Designing an antibody Fv against a NUDIX hydrolase

The target, a NUDIX hydrolase from a Thermoleophilaceae bacterium: MTREFSAGGLVLRRRDGIVEAALIRTKRGATAIPKGHPDPGETAEEAALREVREESGLVAETIEPLGEVKYVYQRGGIPRPKTVAFYLMRFLSGDVADHDDEVTEAFWIRLEDTVAKLTYEGERRIATTALTRVAEADFDL

The starting Fv, numbered sequentially along each chain: VH: EVQLVESGGGLVQPGGSLRLSCAASEFSIFGTSFSWVRQAPGKGLEWVSVITFTGRPYYADSVKGRFTISRDNSKNTLYLQMNSLRAEDTGVYYCARNRGSRFRYWGQGTLVTVSS VL: DIQMTQSPSSLSASVGDRVTITCQASQDISFYLNWYQQKPGKAPKLLIFDADDLETGVPSRFSASGSGTDFTFTISSLQPEDIATYYCHQGLEWPWTFGQGTRLEIK

Backbone model:
């Protein structure tokens, strides 16, 4: 059974002393971290950077891995295992208004508010990890 | 509205060369992936090449070593340099903007005829 | 390379008919399967991606299903504007490959 794989990125910036993260709103109304399937030959990191650019309009660079979310979902009555690898990212340039039409909205929010806003449990865990890592490390944001 | 416009097609002899252009408008080509897809007369679609958002090129085996995909961000234009052309390269060449493996936006196509 | 085989190669149907096209991959491609419509003289248009996800703006009479090696594309009630050739396409690995196409005509 082939495990499905996606990669995504939580882009951070510091603005007026406040660390913000970029999230998206999907066509189905979920609030999520940008993510998607790798193209053939992409590393997980490359796919995450591309999906961030496409879904949020942002150019970013990777700081470090944030971990994986693993789950099994049903499609056509068949259980399908899926893994999503997430990366912590530093904002470089771009504008959330330039998101593509795969999402209805891309926006900045205080990092500390992301856990309450995210629709999916696994992504809330990723945001919690990001909060811990930002508190522990002196990232240049 | 996103637009892709191909040009540079024409009649060329076997062994000849041709450069196709794909001009993009209403969006920047910087940081996105693009493909060339061709269609021989009366036949189906064949993927030819992609340039990824990081600038890495990939090719179908049938054109590898003969074709080169590239882009010029300052001109917002993609290119396909086709060398050592063969009769089987005849067809309409479409430029397409990728979203993952999906070809979401397509140009109108430009005809390449390789014939003596 | 992953070979994609469509069935049938051509078909005729009446307005209002349910139309089904199948696509078989030579190896497991999970859900990395897209469907395109190409009207005569036009560039292809993406209808369905990731096996069953409908592209924005595509009418709901179009649907698809499947995973692994066997995929199905359905038009629930054929309309005159659906005259086209339909292609499946695998996006799992290079080289990306298309099925040979299914030409759909209206009786």
């Amino acid at each position: 059974m082939t495990r499905e794989f996606s990669a995504g990125g939580l882009v951070l910036r510091r603005r007026d002393g406040i660390v913000e993260a970029a999230l998206i709103r999907t066509k189905r109304g979920a609030t999520a971290i940008p993510k998607g399937h790798p193209d053939p030959g992409e590393t997980a990191e490359e796919a995450a950077l591309r999906e961030v650019r496409e879904e949020s309009g942002l150019v970013a660079e990777t700081i470090e891995p944030l971990g994986e979310v693993k789950y099994v979902y049903q499609r056509g009555g068949i259980p399908r295992p899926k893994t999503v690898a997430f990366y912590l990212m530093r904002f470089l340039s771009g504008d959330v208004a330039d998101h593509d039409d795969e999402v209805t909205e891309a926006f900045w929010i205080r990092l500390e508010d992301t856990v309450a806003k995210l629709t999916y449990e696994g992504e809330r865990r990723i945001a919690t990890t990001a909060l811990t890592r930002v508190a522990e490390a002196d990232f240049d944001l | 509205e996103v637009q892709l416009v191909e040009s540079g097609g024409g009649l060329v002899q076997p062994g000849g060369s041709l450069r196709l252009s794909c001009a993009a408008s209403e969006f920047s080509i910087f940081g996105t992936s693009f493909s060339w897809v061709r269609q021989a007369p009366g036949k189906g679609l064949e993927w030819v090449s992609v340039i990824t958002f990081t600038g890495r090129p990939y090719y179908a085996d049938s054109v590898k070593g003969r074709f080169t995909i590239s882009r010029d961000n300052s001109k917002n234009t993609l290119y396909l340099q086709m060398n050592s052309l063969r009769a089987e390269d005849t067809g309409v060449y479409y430029c397409a903007r990728n979203r993952g493996s999906r070809f979401r936006y397509w140009g109108q196509g430009t005809l390449v005829t390789v014939s003596s | 390379d992953i070979q994609m085989t469509q069935s049938p190669s051509s078909l005729s149907a009446s307005v209002g008919d349910r139309v089904t096209i199948t696509c078989q991959a030579s190896q497991d491609i999970s859900f990395y399967l897209n469907w395109y419509q190409q009207k005569p003289g036009k560039a292809p248009k993406l209808l369905i991606f990731d096996a069953d996800d409908l592209e924005t703006g595509v009418p709901s009479r179009f649907s698809a299903s499947g995973s692994g090696t066997d995929f199905t594309f359905t038009i629930s009630s054929l309309q005159p504007e659906d005259i086209a050739t339909y292609y499946c396409h695998q996006g799992l690995e290079w080289p990306w490959t298309f099925g040979q196409g299914t030409r759909l005509e209206i009786k």

All structures and effects on binding described here were predicted by computer, not measured.

1. The first variant made the substitution VL Asp28Gly in CDR-L1, where the aspartate hydrogen-bonded to the target's Thr2. The predicted effect was negative. No reliable binding pose emerged, so the cause is uncertain, though glycine both removes that side chain and can loosen a loop.

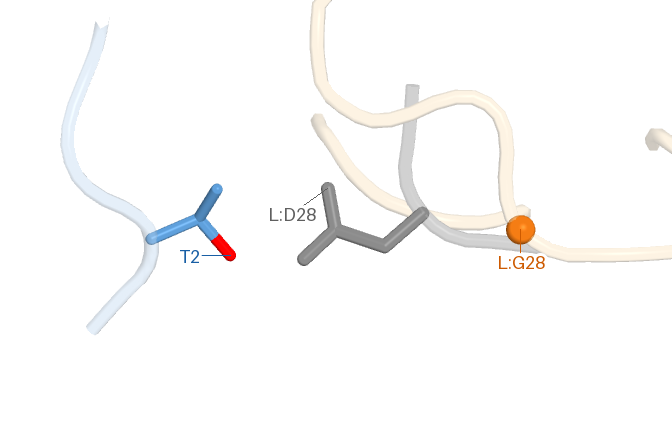
VL Asp28Gly beside target Thr2, with the old side chain in gray, the new in orange and target residues in blue. The close-ups each come from a single predicted structure, whose polar contacts are dashed; the text counts only contacts that most of the models share.

2. VH Phe30Glu and VL Ala51Arg put charges at positions that had only grazed the target's Arg53 and Arg75, respectively. The pair was predicted to be damaging. Again the complex could not be modelled with confidence. An arginine near Arg75 might be repelled, but neither substitution could be singled out.

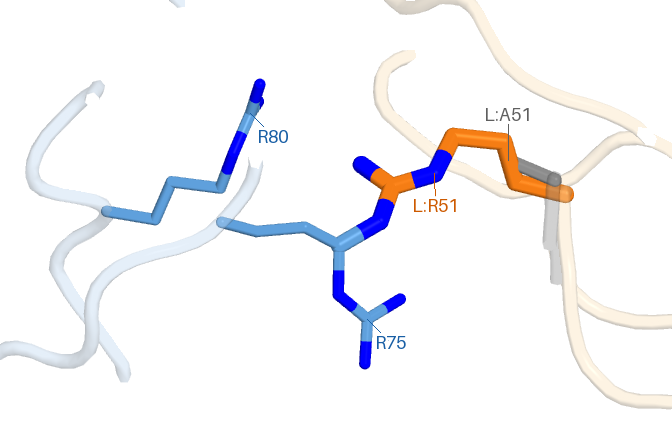
VL Ala51Arg with target Arg75 and Arg80.

3. Next came VH Thr54Val and VL Leu92Tyr. The threonine had no lasting contact, and the leucine brushed the target's Pro40. This variant was predicted to be advantageous and became the working design. Val54 packed against target Glu46, while Tyr92 only skimmed Thr2 and Pro40. Valine's nonpolar surface may suit the aliphatic part of the glutamate, but contacts also shifted elsewhere in VL, so the credit is unclear.

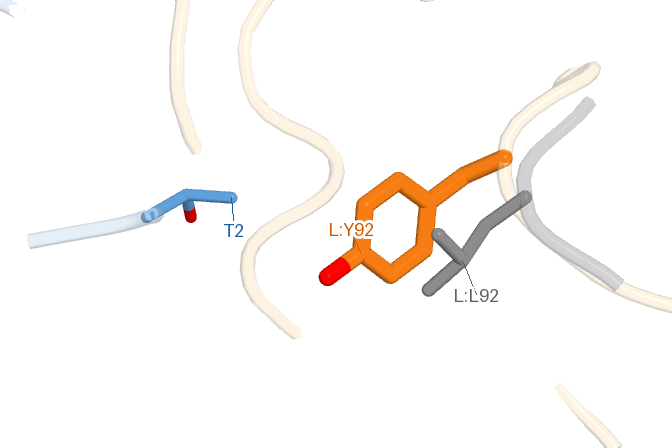
VL Leu92Tyr near target Thr2.

4. VH Ser101Arg lengthened a CDR-H3 residue that had made only glancing contact with the target's Asp39. The predicted effect was strongly positive, and the substitution was kept. Arg101 hydrogen-bonded to the backbone of target Pro38 and lay against Asp39 and Pro40, while VL Phe31 gained packing on target His37. Arginine probably suits this acidic loop because its long stem can pack along it while its tip donates hydrogen bonds.

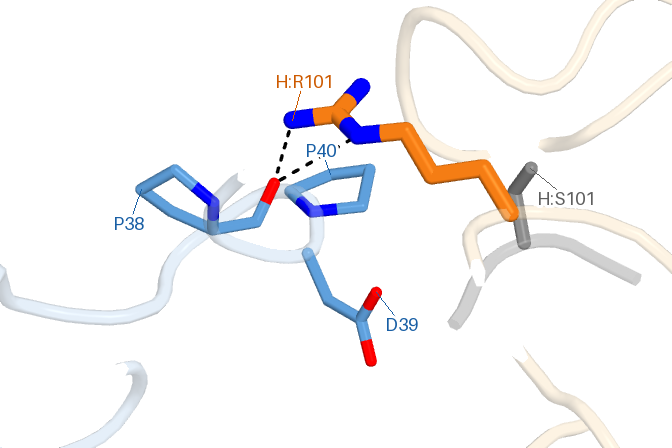
VH Ser101Arg with target Pro38, Asp39 and Pro40.

5. VH Phe53Tyr was paired with VH Tyr105Asn. Phe53 had rested on Leu49 and Arg50 in a target helix, and Tyr105 had just reached the target's Asp101. Together they were predicted to be damaging, and both were dropped. Tyr53 shifted from Leu49 toward Glu42 and Glu46, hydrogen-bonding to the Glu46 backbone, and Asn105 held no steady contact. VH Val54 lost its packing on Glu46, and VH Arg56 its bond to the target's Gly41 backbone. The added hydroxyl may have gained its bond at its neighbours' expense.

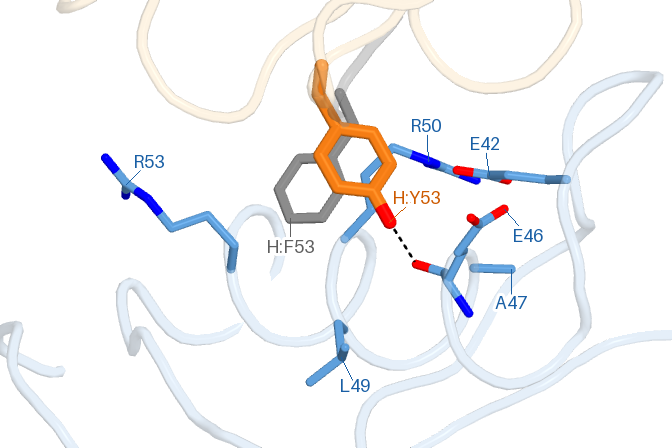
VH Phe53Tyr with target Glu42, Glu46, Leu49, Arg50 and Arg53.

6. This variant combined VH Phe53Leu, at the same Leu49 and Arg50 contact, with VL Ser30Glu, where the serine lightly touched the target's Arg80. The predicted effect was strongly negative. Leu53 kept Arg50 but lost Leu49, and Glu30 grazed target Thr2 instead of pairing with Arg80. Leucine may be too small to cover the helix as the ring did, though either substitution could have contributed.

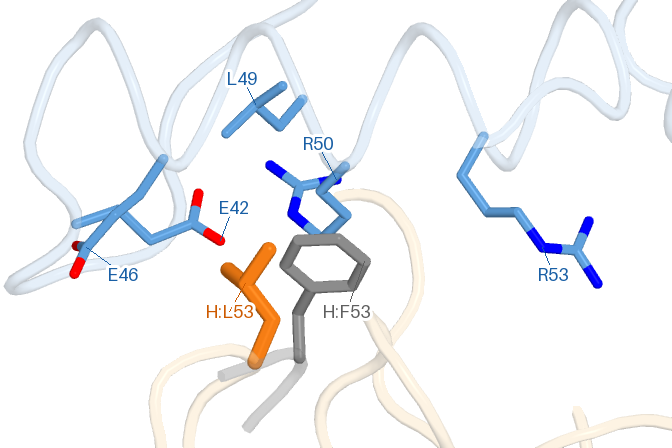
VH Phe53Leu with target Glu42, Glu46, Leu49, Arg50 and Arg53.

7. VH Gly100Thr added a side chain at a CDR-H3 position with no consistent target contact. It was predicted to be tolerated, with no clear gain, so the working design kept glycine. Thr100 packed on the target's His37 and hydrogen-bonded to Arg50 and Glu51. However, VH Arg97 came close to target Arg53, and repulsion between them may have offset the new bonds.

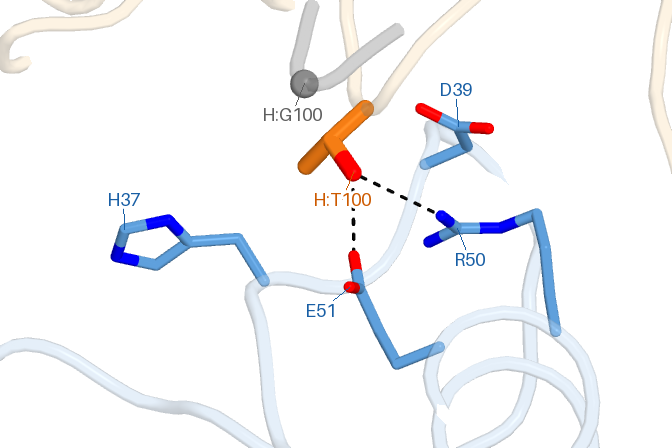
VH Gly100Thr with target His37, Asp39, Arg50 and Glu51.

8. VH Arg101Ser removed the arginine lying along the target's Pro38 to Pro40, and VH Arg104Lys replaced one that formed salt bridges with target Asp101 and Glu102. The combination was predicted to be damaging and was not retained. Lys104 preserved the bridges, whereas Ser101 made only a backbone hydrogen bond with Asp39. Given variant 4, losing Arg101 was the likelier cause.

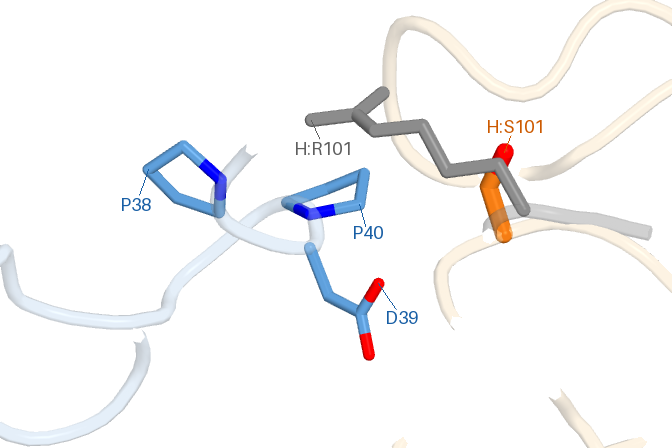
VH Arg101Ser with target Pro38, Asp39 and Pro40.

9. VH Arg104Lys returned, again at the bridges to Asp101 and Glu102, this time with VL Tyr32Phe, whose ring sat against the target's His37. The predicted effect was positive, and both entered the working design. Lysine maintained the salt bridges and phenylalanine the packing. The contacts offered no explanation for the gain, but they suggest that a positive charge and an aromatic ring were sufficient at these positions.

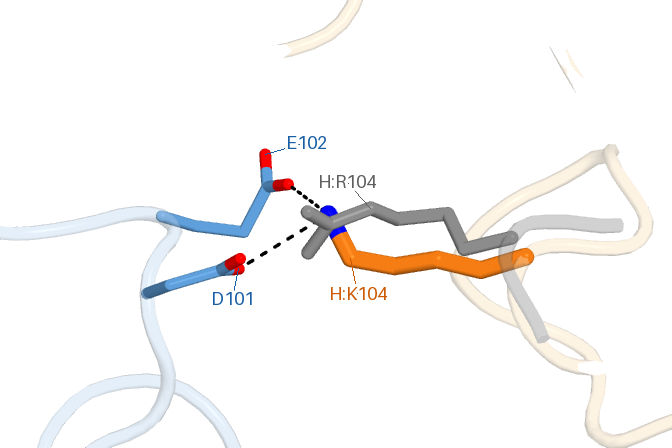
VH Arg104Lys with target Asp101 and Glu102.

10. VH Arg102His and VL Asp53Gln each removed a charge. The arginine had formed a salt bridge with the target's Glu102, while the aspartate made marginal contact with Arg75. This variant was predicted to be severely damaging. His102 had no stable partner, and Gln53 remained at the fringe of Arg75. Histidine is shorter than arginine and mostly neutral, so the lost bridge was the more plausible culprit.

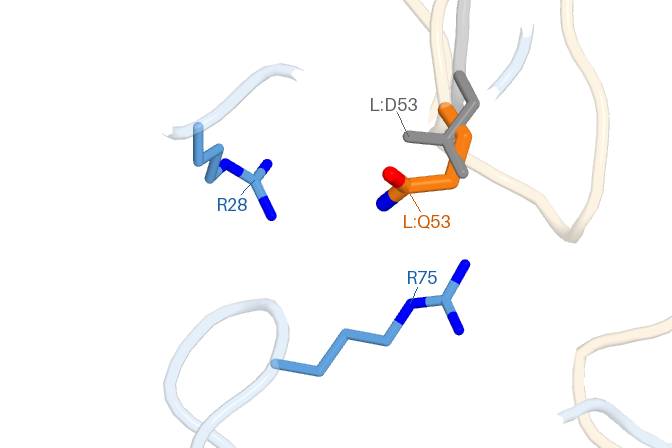
VL Asp53Gln with target Arg28 and Arg75.

11. VH Phe53Leu was tried again, now with VL Tyr92Trp. The phenylalanine still covered target Leu49 and Arg50, and the tyrosine brushed Pro40. The predicted effect was negative, leaving the working design unchanged. Leu53 packed on Glu42 and Arg50, and the larger Trp92 got no firmer hold on Pro40. Every replacement of Phe53 had given up Leu49, which hints that this hydrophobic contact mattered.

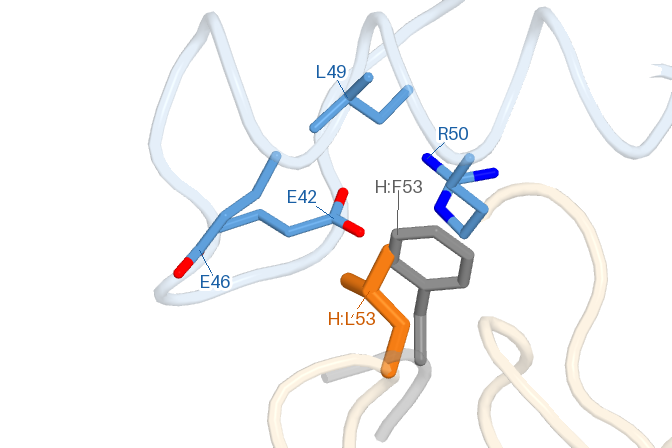
VH Phe53Leu with target Glu42, Glu46, Leu49 and Arg50.

12. VH Gly100Thr reappeared alongside VL Ser30Asp. The glycine now skimmed the target's Asp39, and the serine had no steady partner. The pair was predicted to be advantageous and was carried forward. Thr100 again engaged His37, Arg50 and Glu51, and Asp30 formed a salt bridge with Arg80 on a target strand. Since the threonine alone had been neutral, the bridge may have made the difference, although the working design had changed in between.

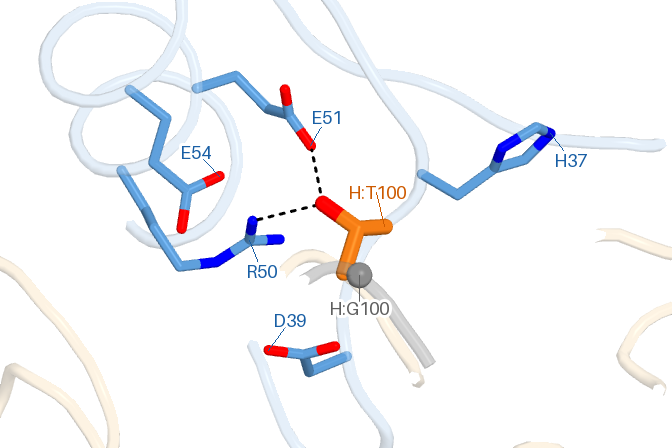
VH Gly100Thr with target His37, Asp39, Arg50, Glu51 and Glu54.

13. VH Arg56Lys was combined with VL Asp52Gln. Arg56 had made a salt bridge with the target's Glu46 and a hydrogen bond to the Gly41 backbone, and Asp52 a salt bridge with Arg75. The predicted effect was neutral, and neither was adopted. Lys56 made no lasting contact, and Gln52 simply packed against Arg75. These bridges apparently contributed little, perhaps because water competes well for exposed charges.

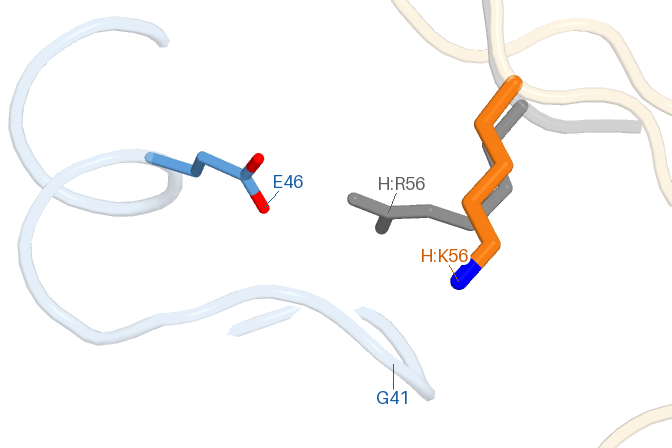
VH Arg56Lys with target Gly41 and Glu46.

14. VH Phe30Asp and VH Ser33Pro both altered CDR-H1, where the phenylalanine lay against target Val59 and the serine grazed Arg50. They were predicted to be advantageous and joined the working design. Asp30 made a backbone hydrogen bond with target Arg53, and Pro33 packed on Arg50. VH Ser28 lost its own bond to Arg53, but VH Arg97 no longer crowded that residue. Relief of this repulsion, the new packing or a stiffer loop could each have helped.

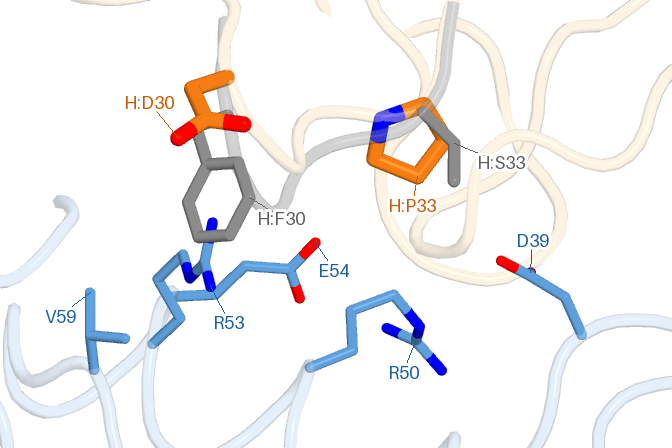
VH Phe30Asp and Ser33Pro with target Asp39, Arg50, Arg53, Glu54 and Val59.

15. VH Arg101Trp replaced the residue that bonded to and packed along the target's Pro38 to Pro40, and VL Asp30Glu lengthened the partner of Arg80. A large negative effect was predicted. Trp101 abandoned those contacts for His37, and VL Phe31 lost its own packing there, as if displaced. VH Thr100 also lost its bond to Arg50. Glu30 settled by Thr2, missing Arg80 as it had in variant 6, so both substitutions may have hurt.

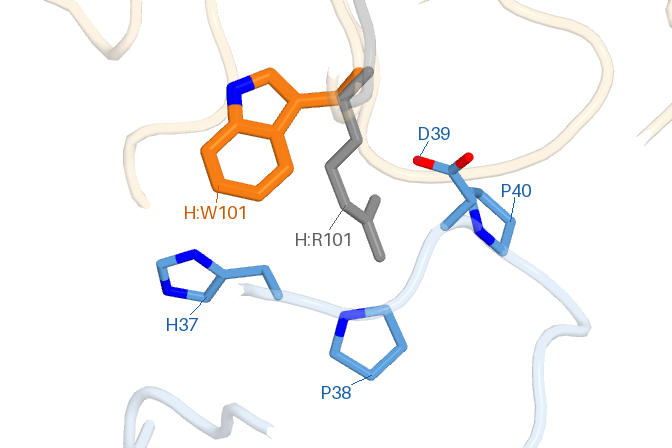
VH Arg101Trp with target His37, Pro38, Asp39 and Pro40.

16. VL Phe32His and VL Trp94Tyr exchanged aromatic rings. Phe32 had packed on the target's His37, while Trp94 lay against Pro40 and hydrogen-bonded to its backbone. The variant was predicted to be tolerated but was not kept. His32 held no steady contact, and Tyr94 retained the packing without the hydrogen bond. Neither lost interaction appeared to be essential.

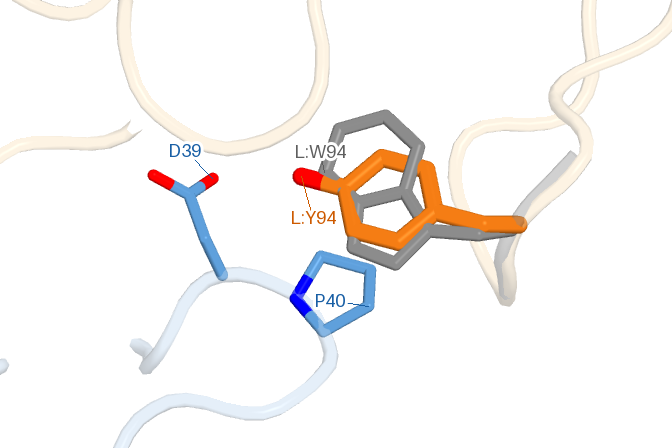
VL Trp94Tyr with target Asp39 and Pro40.

The best design overall was variant 14, which had a confidently modelled interface and was predicted to bind far better than the start. It carried VH Phe30Asp, Ser33Pro, Thr54Val, Gly100Thr, Ser101Arg and Arg104Lys, with VL Ser30Asp, Tyr32Phe and Leu92Tyr.

Its sequence: VH: EVQLVESGGGLVQPGGSLRLSCAASEFSIDGTPFSWVRQAPGKGLEWVSVITFVGRPYYADSVKGRFTISRDNSKNTLYLQMNSLRAEDTGVYYCARNRTRRFKYWGQGTLVTVSS VL: DIQMTQSPSSLSASVGDRVTITCQASQDIDFFLNWYQQKPGKAPKLLIFDADDLETGVPSRFSASGSGTDFTFTISSLQPEDIATYYCHQGYEWPWTFGQGTRLEIK

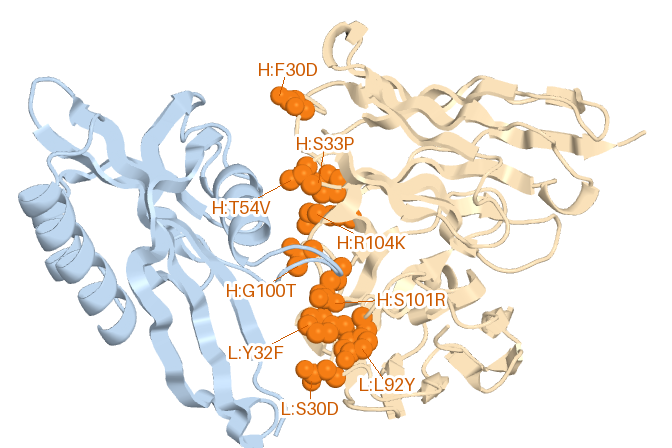
The final complex, with the target in pale blue, the Fv in pale orange and the side chains that differ from the start as orange spheres.

For this target, the predictions favor a positively charged CDR-H3. Arginine at VH 101, along the target's Pro38 to Pro40, has the clearest support, as it brought a large predicted gain on its own. VH Arg102 and a lysine or arginine at VH 104 meet the acidic loop at Asp101 and Glu102. VH Arg99, which was never varied, bridges to target Glu51, Glu54, Glu55 and Asp100.

Against the target helix from Glu46 to Arg53, the predictions favor nonpolar side chains, namely VH Phe53, Val54 and Pro33, with VH Asp30 beside Arg53. In VL, they favor Asp30 opposite target Arg80, and aromatic rings at 31, 94 and 96 over His37 and Pro40. Most of these preferences rest on paired substitutions or modelled contacts alone.

The predictions argue against serine or tryptophan at VH 101, histidine at VH 102, leucine or tyrosine at VH 53, glycine at VL 28 and glutamate at VL 30. Matching a charge seems not to be enough, since the side chain also needs a length and shape that put it beside its partner.